Designing a minibinder against a DUF721 domain protein

An isoleucine near the start of the target chain stood out in this site: it sat among lysines, with several hydrophobic binder side chains gathered around it. The target was a DUF721 domain-containing protein from Pseudomonadota, and the binder was a helical protein of 79 residues. Every structure and binding effect described here was predicted by computation, and none was measured.

Target sequence: MKKISDFIPDKVIKKKERIDTLNSLLKSNIENEVINKINVINFSESIITIECNDSSVASIIKFEREKYLQIFKDFGMYSIQDLNVKLKLPRQPE

Starting binder: SPESFEDVYEEVLEVFIELLKEYNEESKEEFIKFAEKVLERVKDDEELREMMEEAIDEFETIFDLMIEEMAEEAAELNQ

That isoleucine, target I4, belonged to a hydrophobic stretch that included F7, I8 and V12. The binder's first and third helices lay against it, while acidic residues on the third helix reached target K11, K15, K16, K88 and R91. Each candidate carried one or more swaps in the binder and was compared with the template, meaning the best design up to that point.

Candidate 1. The swaps were L39I, R49K, E68A and E72K. Binder E68 had formed a salt bridge with target K15 and a hydrogen bond with N42. L39 had grazed target R91, E72 had grazed K11, and R49 had no lasting partner. Computed binding went down, and the template stayed. None of the new residues held a steady contact, and binder M66 lost target I8 and V12, although E69 and E73 gained salt bridges to K15 and K11. Lost packing and a less acidic surface facing the target's lysines may both have contributed.

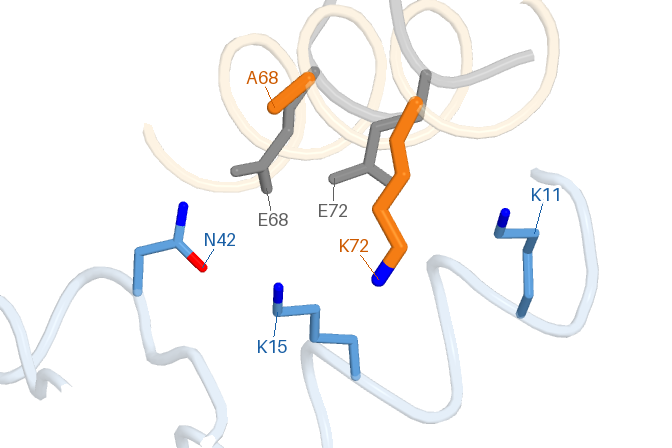
E68A and E72K near target K11, K15 and N42, with old side chains gray, new ones orange and target residues blue. In every panel, a dashed line is a polar contact in that particular model; the text follows the consensus of the predictions, so the two can differ.

Candidate 2. L65A shortened a third-helix leucine that had rested against target V12, K15, K16 and I19. The candidate was predicted to bind far more weakly and was dropped. No reliable bound arrangement emerged. Lysine has a long hydrocarbon stem beneath its charge, so these target residues could offer a largely nonpolar seat, which alanine was probably too small to fill.

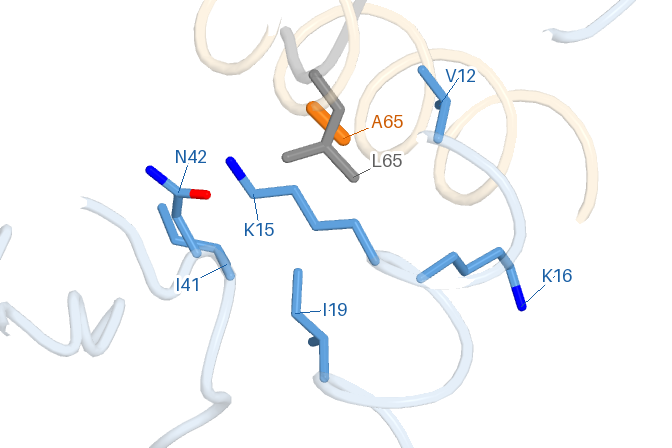
L65A with target V12, K15, K16, I19, I41 and N42.

Candidate 3. One helical turn away, I62E replaced an isoleucine that had touched target I8 and K16. This swap was predicted to impair binding severely, so I62 stayed. The binder could not be placed with confidence. Although glutamate can pair with lysine, the cost of burying its charge beside target I8 likely outweighed any such attraction.

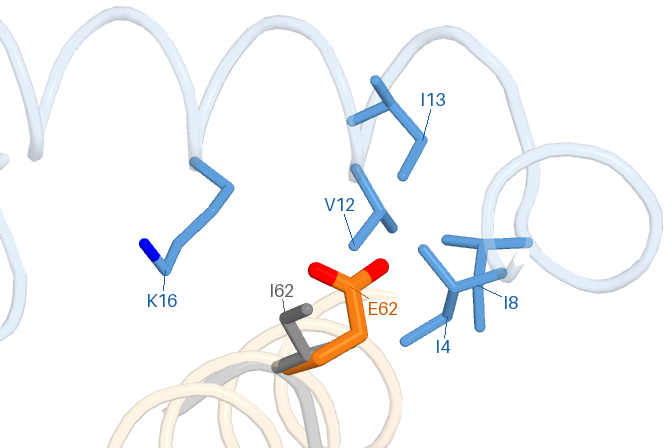
I62E, overlaid on the template's pose, with target I4, I8, V12, I13 and K16.

Candidate 4. F16Y, K43E, I62F and E69D came together. Binder F16 had contacted target I4, the loop residue K43 had brushed P93, and I62 had met I8 and K16. E69 had lain against target K11 and V12, forming a salt bridge with the lysine. Computed binding fell, and the swaps were discarded. Y16 and D69 kept the old contacts and E43 had none, while F62 also reached target I4, V12 and I13. The contacts did not explain the decline.

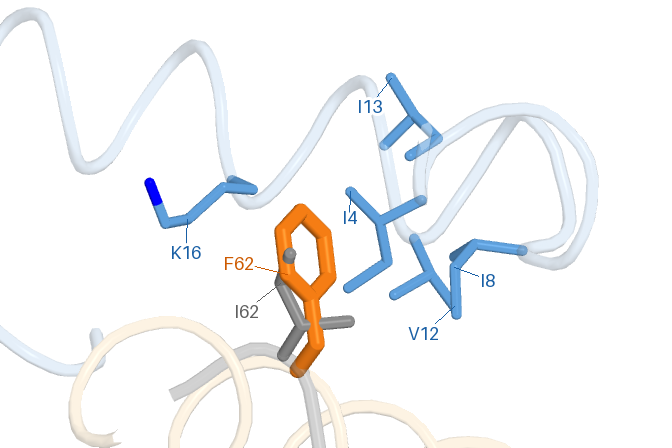
I62F with target I4, I8, V12, I13 and K16.

Candidate 5. This candidate combined E14Q, F16L, D57N and F59Y. Both binder phenylalanines had leaned on target I4, D57 had formed a salt bridge with R91, and E14 had just reached K2. It was predicted to bind more weakly than the template, which remained. L16 and Y59 still met target I4, but N57 made only a hydrogen bond to R91, and both Q14 and binder L13 lost touch with K2. Removing acids near a basic surface was one plausible cost.

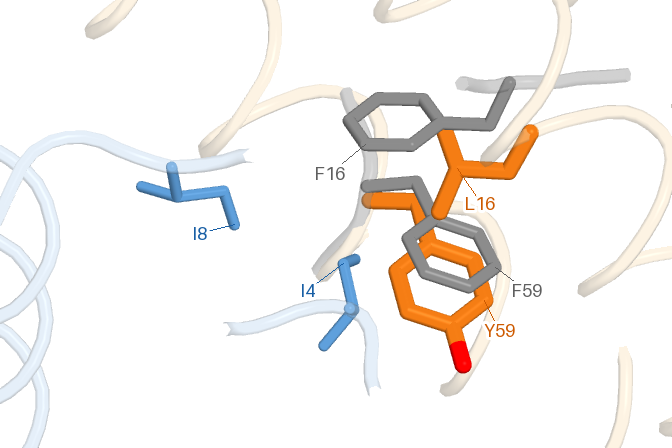
F16L and F59Y beside target I4 and I8.

Candidate 6. The swaps were F16M, F59Y, M66Q and E68D. Binder F16 and F59 had flanked target I4, M66 had covered I8, P9 and V12, and E68 had bonded to K15 and N42. Computed binding went down sharply, and nothing was kept. The prediction gave no trustworthy complex. A polar glutamine on the hydrophobic patch under M66 was a reasonable suspect, though its effect could not be separated from the rest.

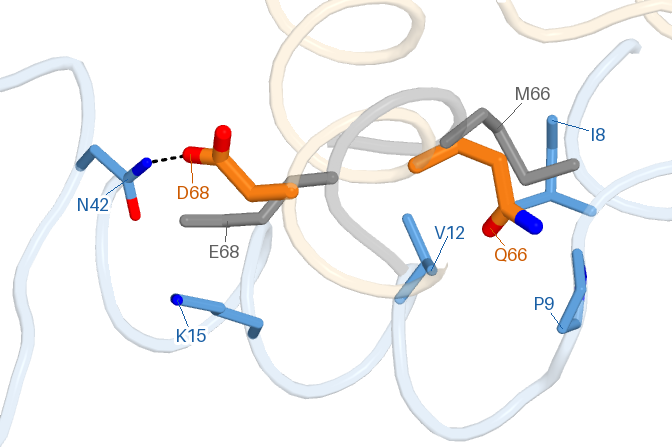
M66Q and E68D with target I8, P9, V12, K15 and N42.

Candidate 7. L13I altered a first-helix leucine that had contacted target K2 and I4. Predicted binding was about the same, and the template kept its leucine. The new isoleucine held target I4 but not K2, and binder M66 slipped off I8. A hydrophobic residue of the same size apparently served about as well here.

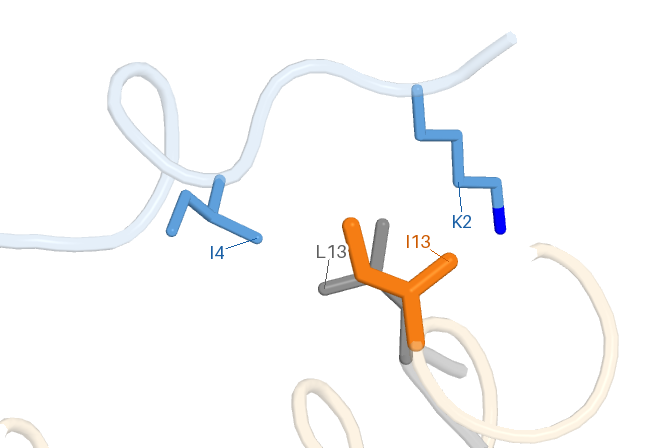
L13I beside target K2 and I4.

Candidate 8. E69Y replaced the third-helix glutamate that had lain against target K11 and V12 and paired with the charge of K11. The swap was predicted to improve binding, and this candidate became the template. Y69 gave up the salt bridge but kept both neighbors and added target P9. Aromatic rings sit well against proline and lysine stems, and that broader packing probably repaid the lost charge pair.

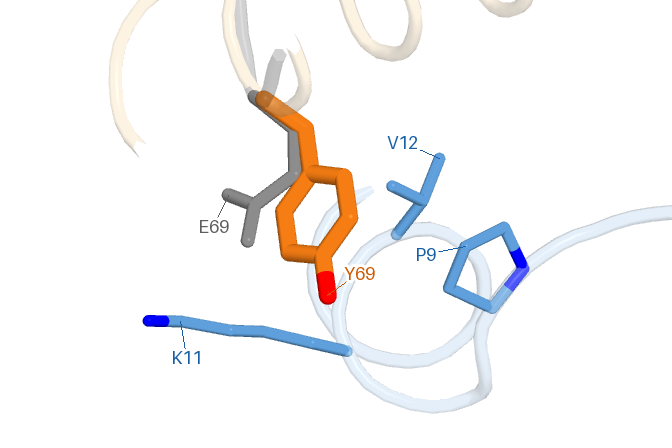
E69Y with target P9, K11 and V12.

Candidate 9. L13F, E68L and Y69R were made together. Binder L13 had touched target K2 and I4, E68 had bonded to K15 and N42, and Y69 had covered P9, K11 and V12. Much weaker binding was predicted, so the template stood. With no dependable model of the complex, the cause was uncertain. The swaps removed an acid and put a positive charge beside target K11, and phenylalanine may also have crowded position 13.

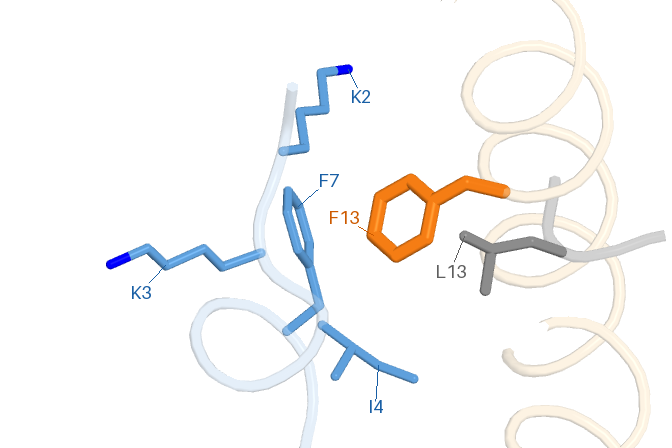
L13F with target K2, K3, I4 and F7.

Candidate 10. The swaps were L20Q, E40A and L65E. In the template, binder L20 had met target I8, L65 had rested on K15, K16 and I19, and E40 had no steady partner. Together they were predicted to impair binding greatly and were rejected. The binder found no convincing placement. Both leucines had become polar, and the result fitted the idea from L65A that position 65 needed nonpolar bulk, even with lysines nearby.

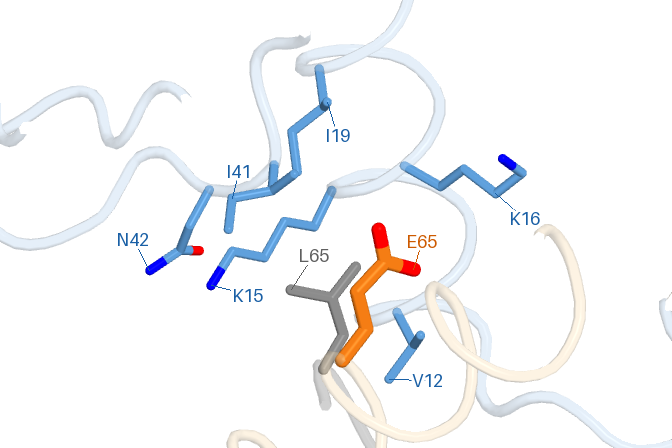
L65E with target V12, K15, K16, I19, I41 and N42.

Candidate 11. This one carried E10Q, E36N, E40N and T61V. Binder E10 had skimmed target M1 and K2, T61 had contacted K16 and I41, and the second-helix residues E36 and E40 had no stable contacts. Computed binding went up, and all four swaps entered the template. Q10 settled against target M1 and hydrogen-bonded to the backbone of K2, while N36 and N40 grazed R91 and E94. V61 kept the threonine's partners, and binder L65 regained target V12. The new hydrogen bond or the more hydrophobic valine could have helped, but neither was tested alone.

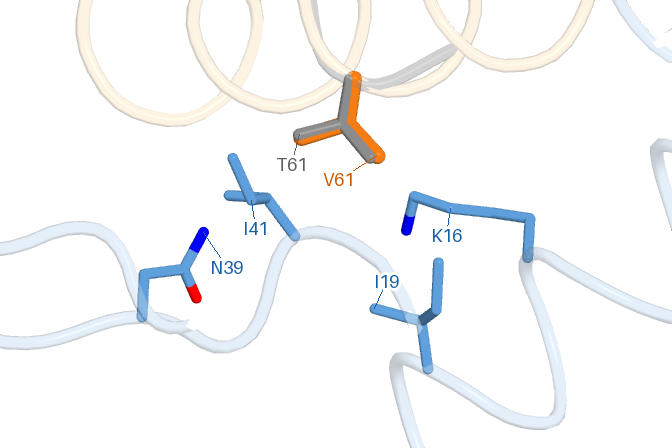
T61V with target K16, I19, N39 and I41.

Candidate 12. L13A, E58D, I62L and D64N were combined. Binder L13 had lain along target K2, K3 and I4, and I62 against I4, I8 and K16. E58 had formed a salt bridge with target K16 while sitting near the like-charged D20, and D64 had no steady contact. The candidate was predicted to bind much more weakly and was set aside. Its bound position was unresolved. Shrinking one hydrophobic neighbor of target I4 while reshaping another may have undermined the core.

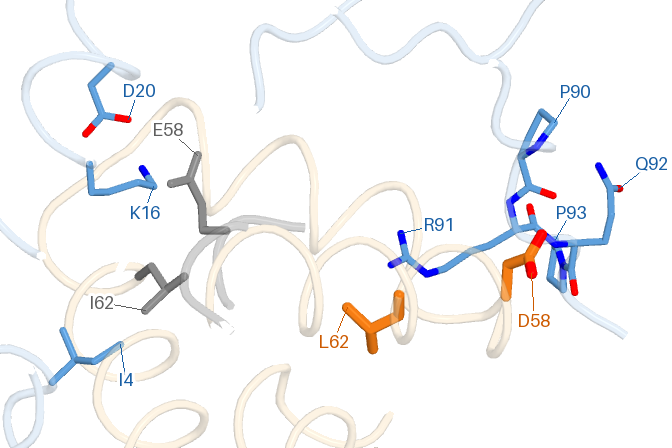
I62L and E58D, overlaid on the template's pose, with target residues including I4, K16, D20 and R91.

Candidate 13. The swaps were L20V, R49W and E58D. Binder L20 had only brushed target I8, R49 had no lasting partner, and E58 had paired with K16 near D20. Tighter binding was predicted, and all three were carried forward. W49 lay against target R91 and P93, and binder E53 gained packing and a salt bridge with R91. D58 kept its salt bridge and also packed against target K16, still close to D20. V20 remained marginal, while binder F16 reached target I8. Tryptophan suits arginine and proline surfaces, making it a likely but unproven contributor.

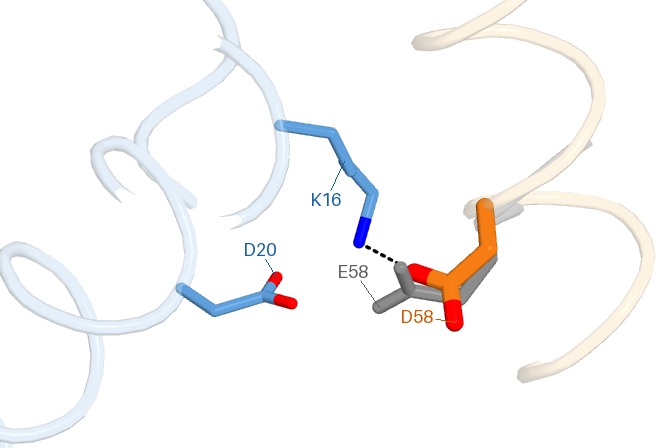
E58D beside target K16 and D20.

Candidate 14. E68D shortened the acid that had formed a salt bridge with target K15. Computed binding hardly moved, and E68 stayed. D68 traded the salt bridge for a hydrogen bond to target N42, suggesting that either polar contact would do. This also made E68D a less likely cause of the decline in candidate 6.

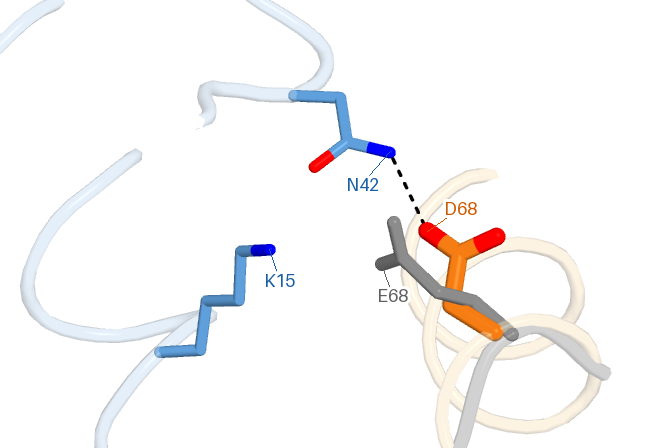
E68D with target K15 and N42.

Candidate 15. L13W, E53I, E60D and I62L came together. Binder L13 had contacted target K2, K3 and I4, and I62 had contacted I4, I8 and K16. E53 had packed and paired with target R91, while E60 had bridged to both K88 and R91. Computed binding dropped steeply, leaving the template in place. No credible complex was obtained. A bulky tryptophan, a reshaped core residue and a disturbed acid cluster were all possible causes. I62L had also appeared in candidate 12, but never alone.

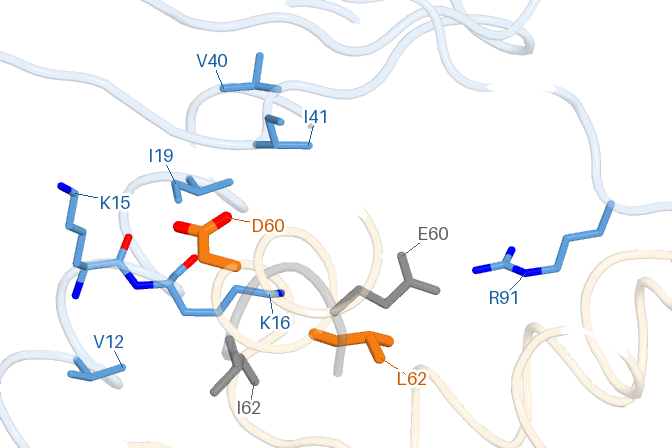
E60D and I62L, overlaid on the template's pose, with target residues including V12, K16, I41 and R91.

Candidate 16. The swaps were Q10E, V61I and I62Y. Binder Q10 had touched target M1 and bonded to the K2 backbone, V61 had met K16 and I41, and I62 had met I4, I8 and K16. The candidate was predicted to bind about as tightly as the template, which was retained. E10 kept the backbone bond, I61 kept the valine's partners, and binder E14 gained a salt bridge with target K2. Y62 extended to target V12 and I13. Position 62 could apparently accommodate a ring, although the wider contact brought no net gain in this combination.

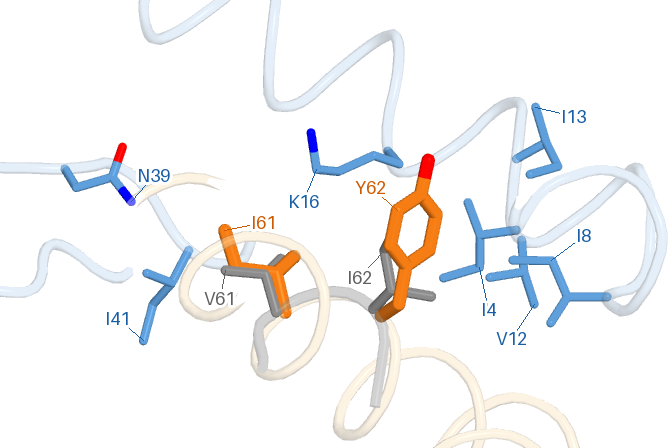
I62Y and V61I with target residues including I4, I8, V12, I13, K16 and I41.

Candidate 17. E6Q, V61I and Y69L were made together. Binder E6 had rested on target M1, V61 on K16 and I41, and Y69 on P9, K11 and V12. These swaps were predicted to impair binding heavily, and none was adopted. The model could not settle on a binding mode. Since V61I had been tolerated in candidate 16, suspicion fell more on the loss of the tyrosine ring or of the acid at position 6.

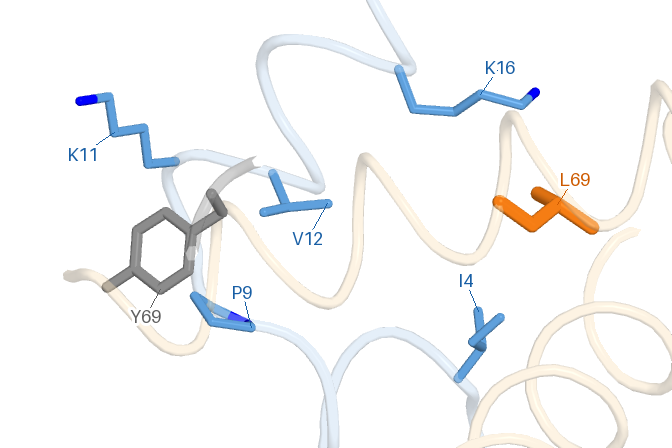
Y69L, overlaid on the template's pose, with target I4, P9, K11, V12 and K16.

Candidate 18. The swaps were Q10E, E14Q, D57E and I62V. Binder Q10 had engaged target M1 and the K2 backbone, and E14 had grazed K2. D57 had formed salt bridges with target K88 and R91, and I62 had touched I4, I8 and K16. Computed binding went down, and the template was unchanged. V62 kept the same partners, but E57 lost its salt bridges, E10 lost the backbone bond, and Q14 had no steady contact. Those losses probably outweighed a new hydrogen bond from binder N36 to target R91.

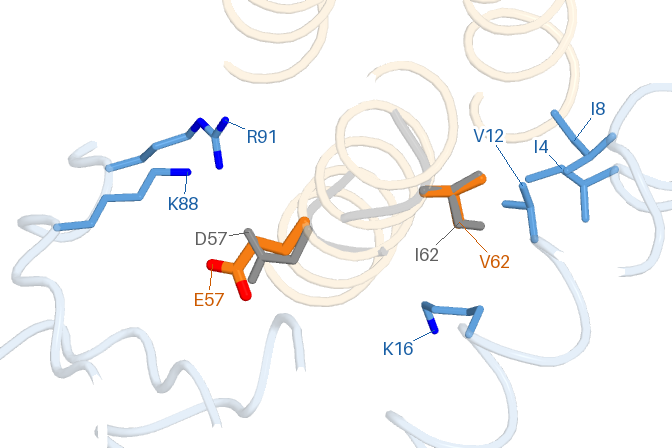
I62V and D57E with target I4, I8, V12, K16, K88 and R91.

Candidate 19. K43M, L65R and E68M were combined. Binder K43 had lain against target P93 and hydrogen-bonded to the E94 backbone, L65 had sat among V12, K15, K16 and I19, and E68 had paired with K15. The candidate was predicted to bind far more weakly and was not kept. Its docking was too uncertain to interpret. Arginine at position 65 would have brought positive charge into a nonpolar seat lined by lysines, just as a neighboring acid was removed.

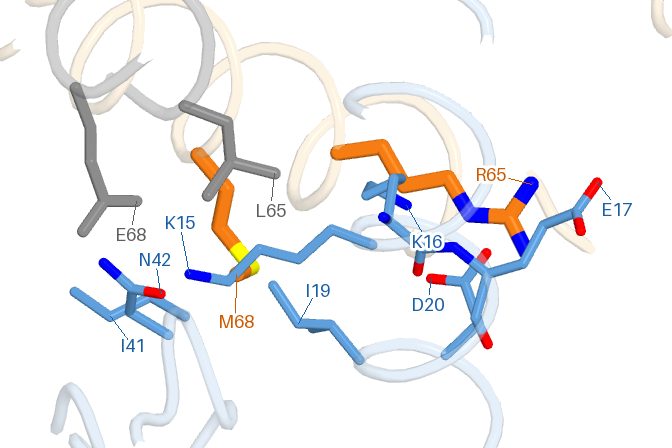
L65R and E68M, overlaid on the template's pose, with target residues including K15, K16, I19 and N42.

The best design was candidate 13, which carried E10Q, L20V, E36N, E40N, R49W, E58D, T61V and E69Y. It was predicted to bind far more tightly than the starting binder, and its interface was modelled with confidence.

Final binder: SPESFEDVYQEVLEVFIELVKEYNEESKEEFIKFANKVLNRVKDDEELWEMMEEAIDDFEVIFDLMIEYMAEEAAELNQ

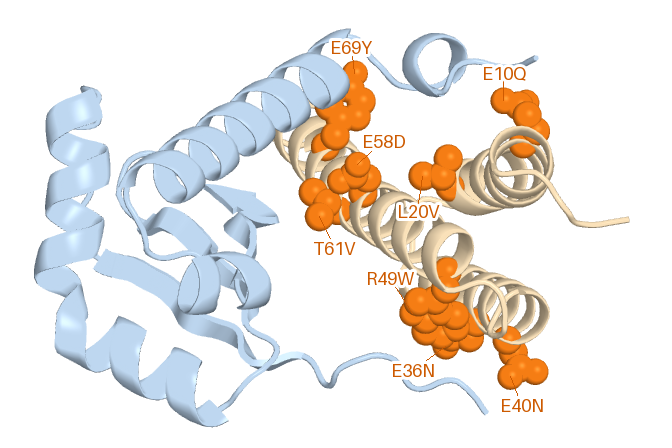
The whole final complex, with the target pale blue, the binder pale orange and the side chains that differ from the start as orange spheres.

The predictions favored a hydrophobic center. Binder L13, F16, I17, F59, I62 and M66 covered the target stretch from I4 to V12, while V61 and L65 continued that surface toward I19 and I41. The clearest lessons came from single swaps: position 65 needed more nonpolar bulk than alanine offered, position 62 did not accept glutamate, and position 13 took leucine or isoleucine.

At the edges, the predictions favored aromatic rings beside target prolines. Y69 against P9 was supported by a swap made alone, whereas W49 against R91 and P93 was supported only as part of a group. The favored design also kept acids at binder positions 53, 57 and 60 for target K88 and R91, at 58 for K16, and at 68, where either glutamate or aspartate served. The changes to avoid, by these predictions, were shrinking the core residues, putting charge at position 62 or 65, and, less certainly, removing acids that faced the target's basic rim.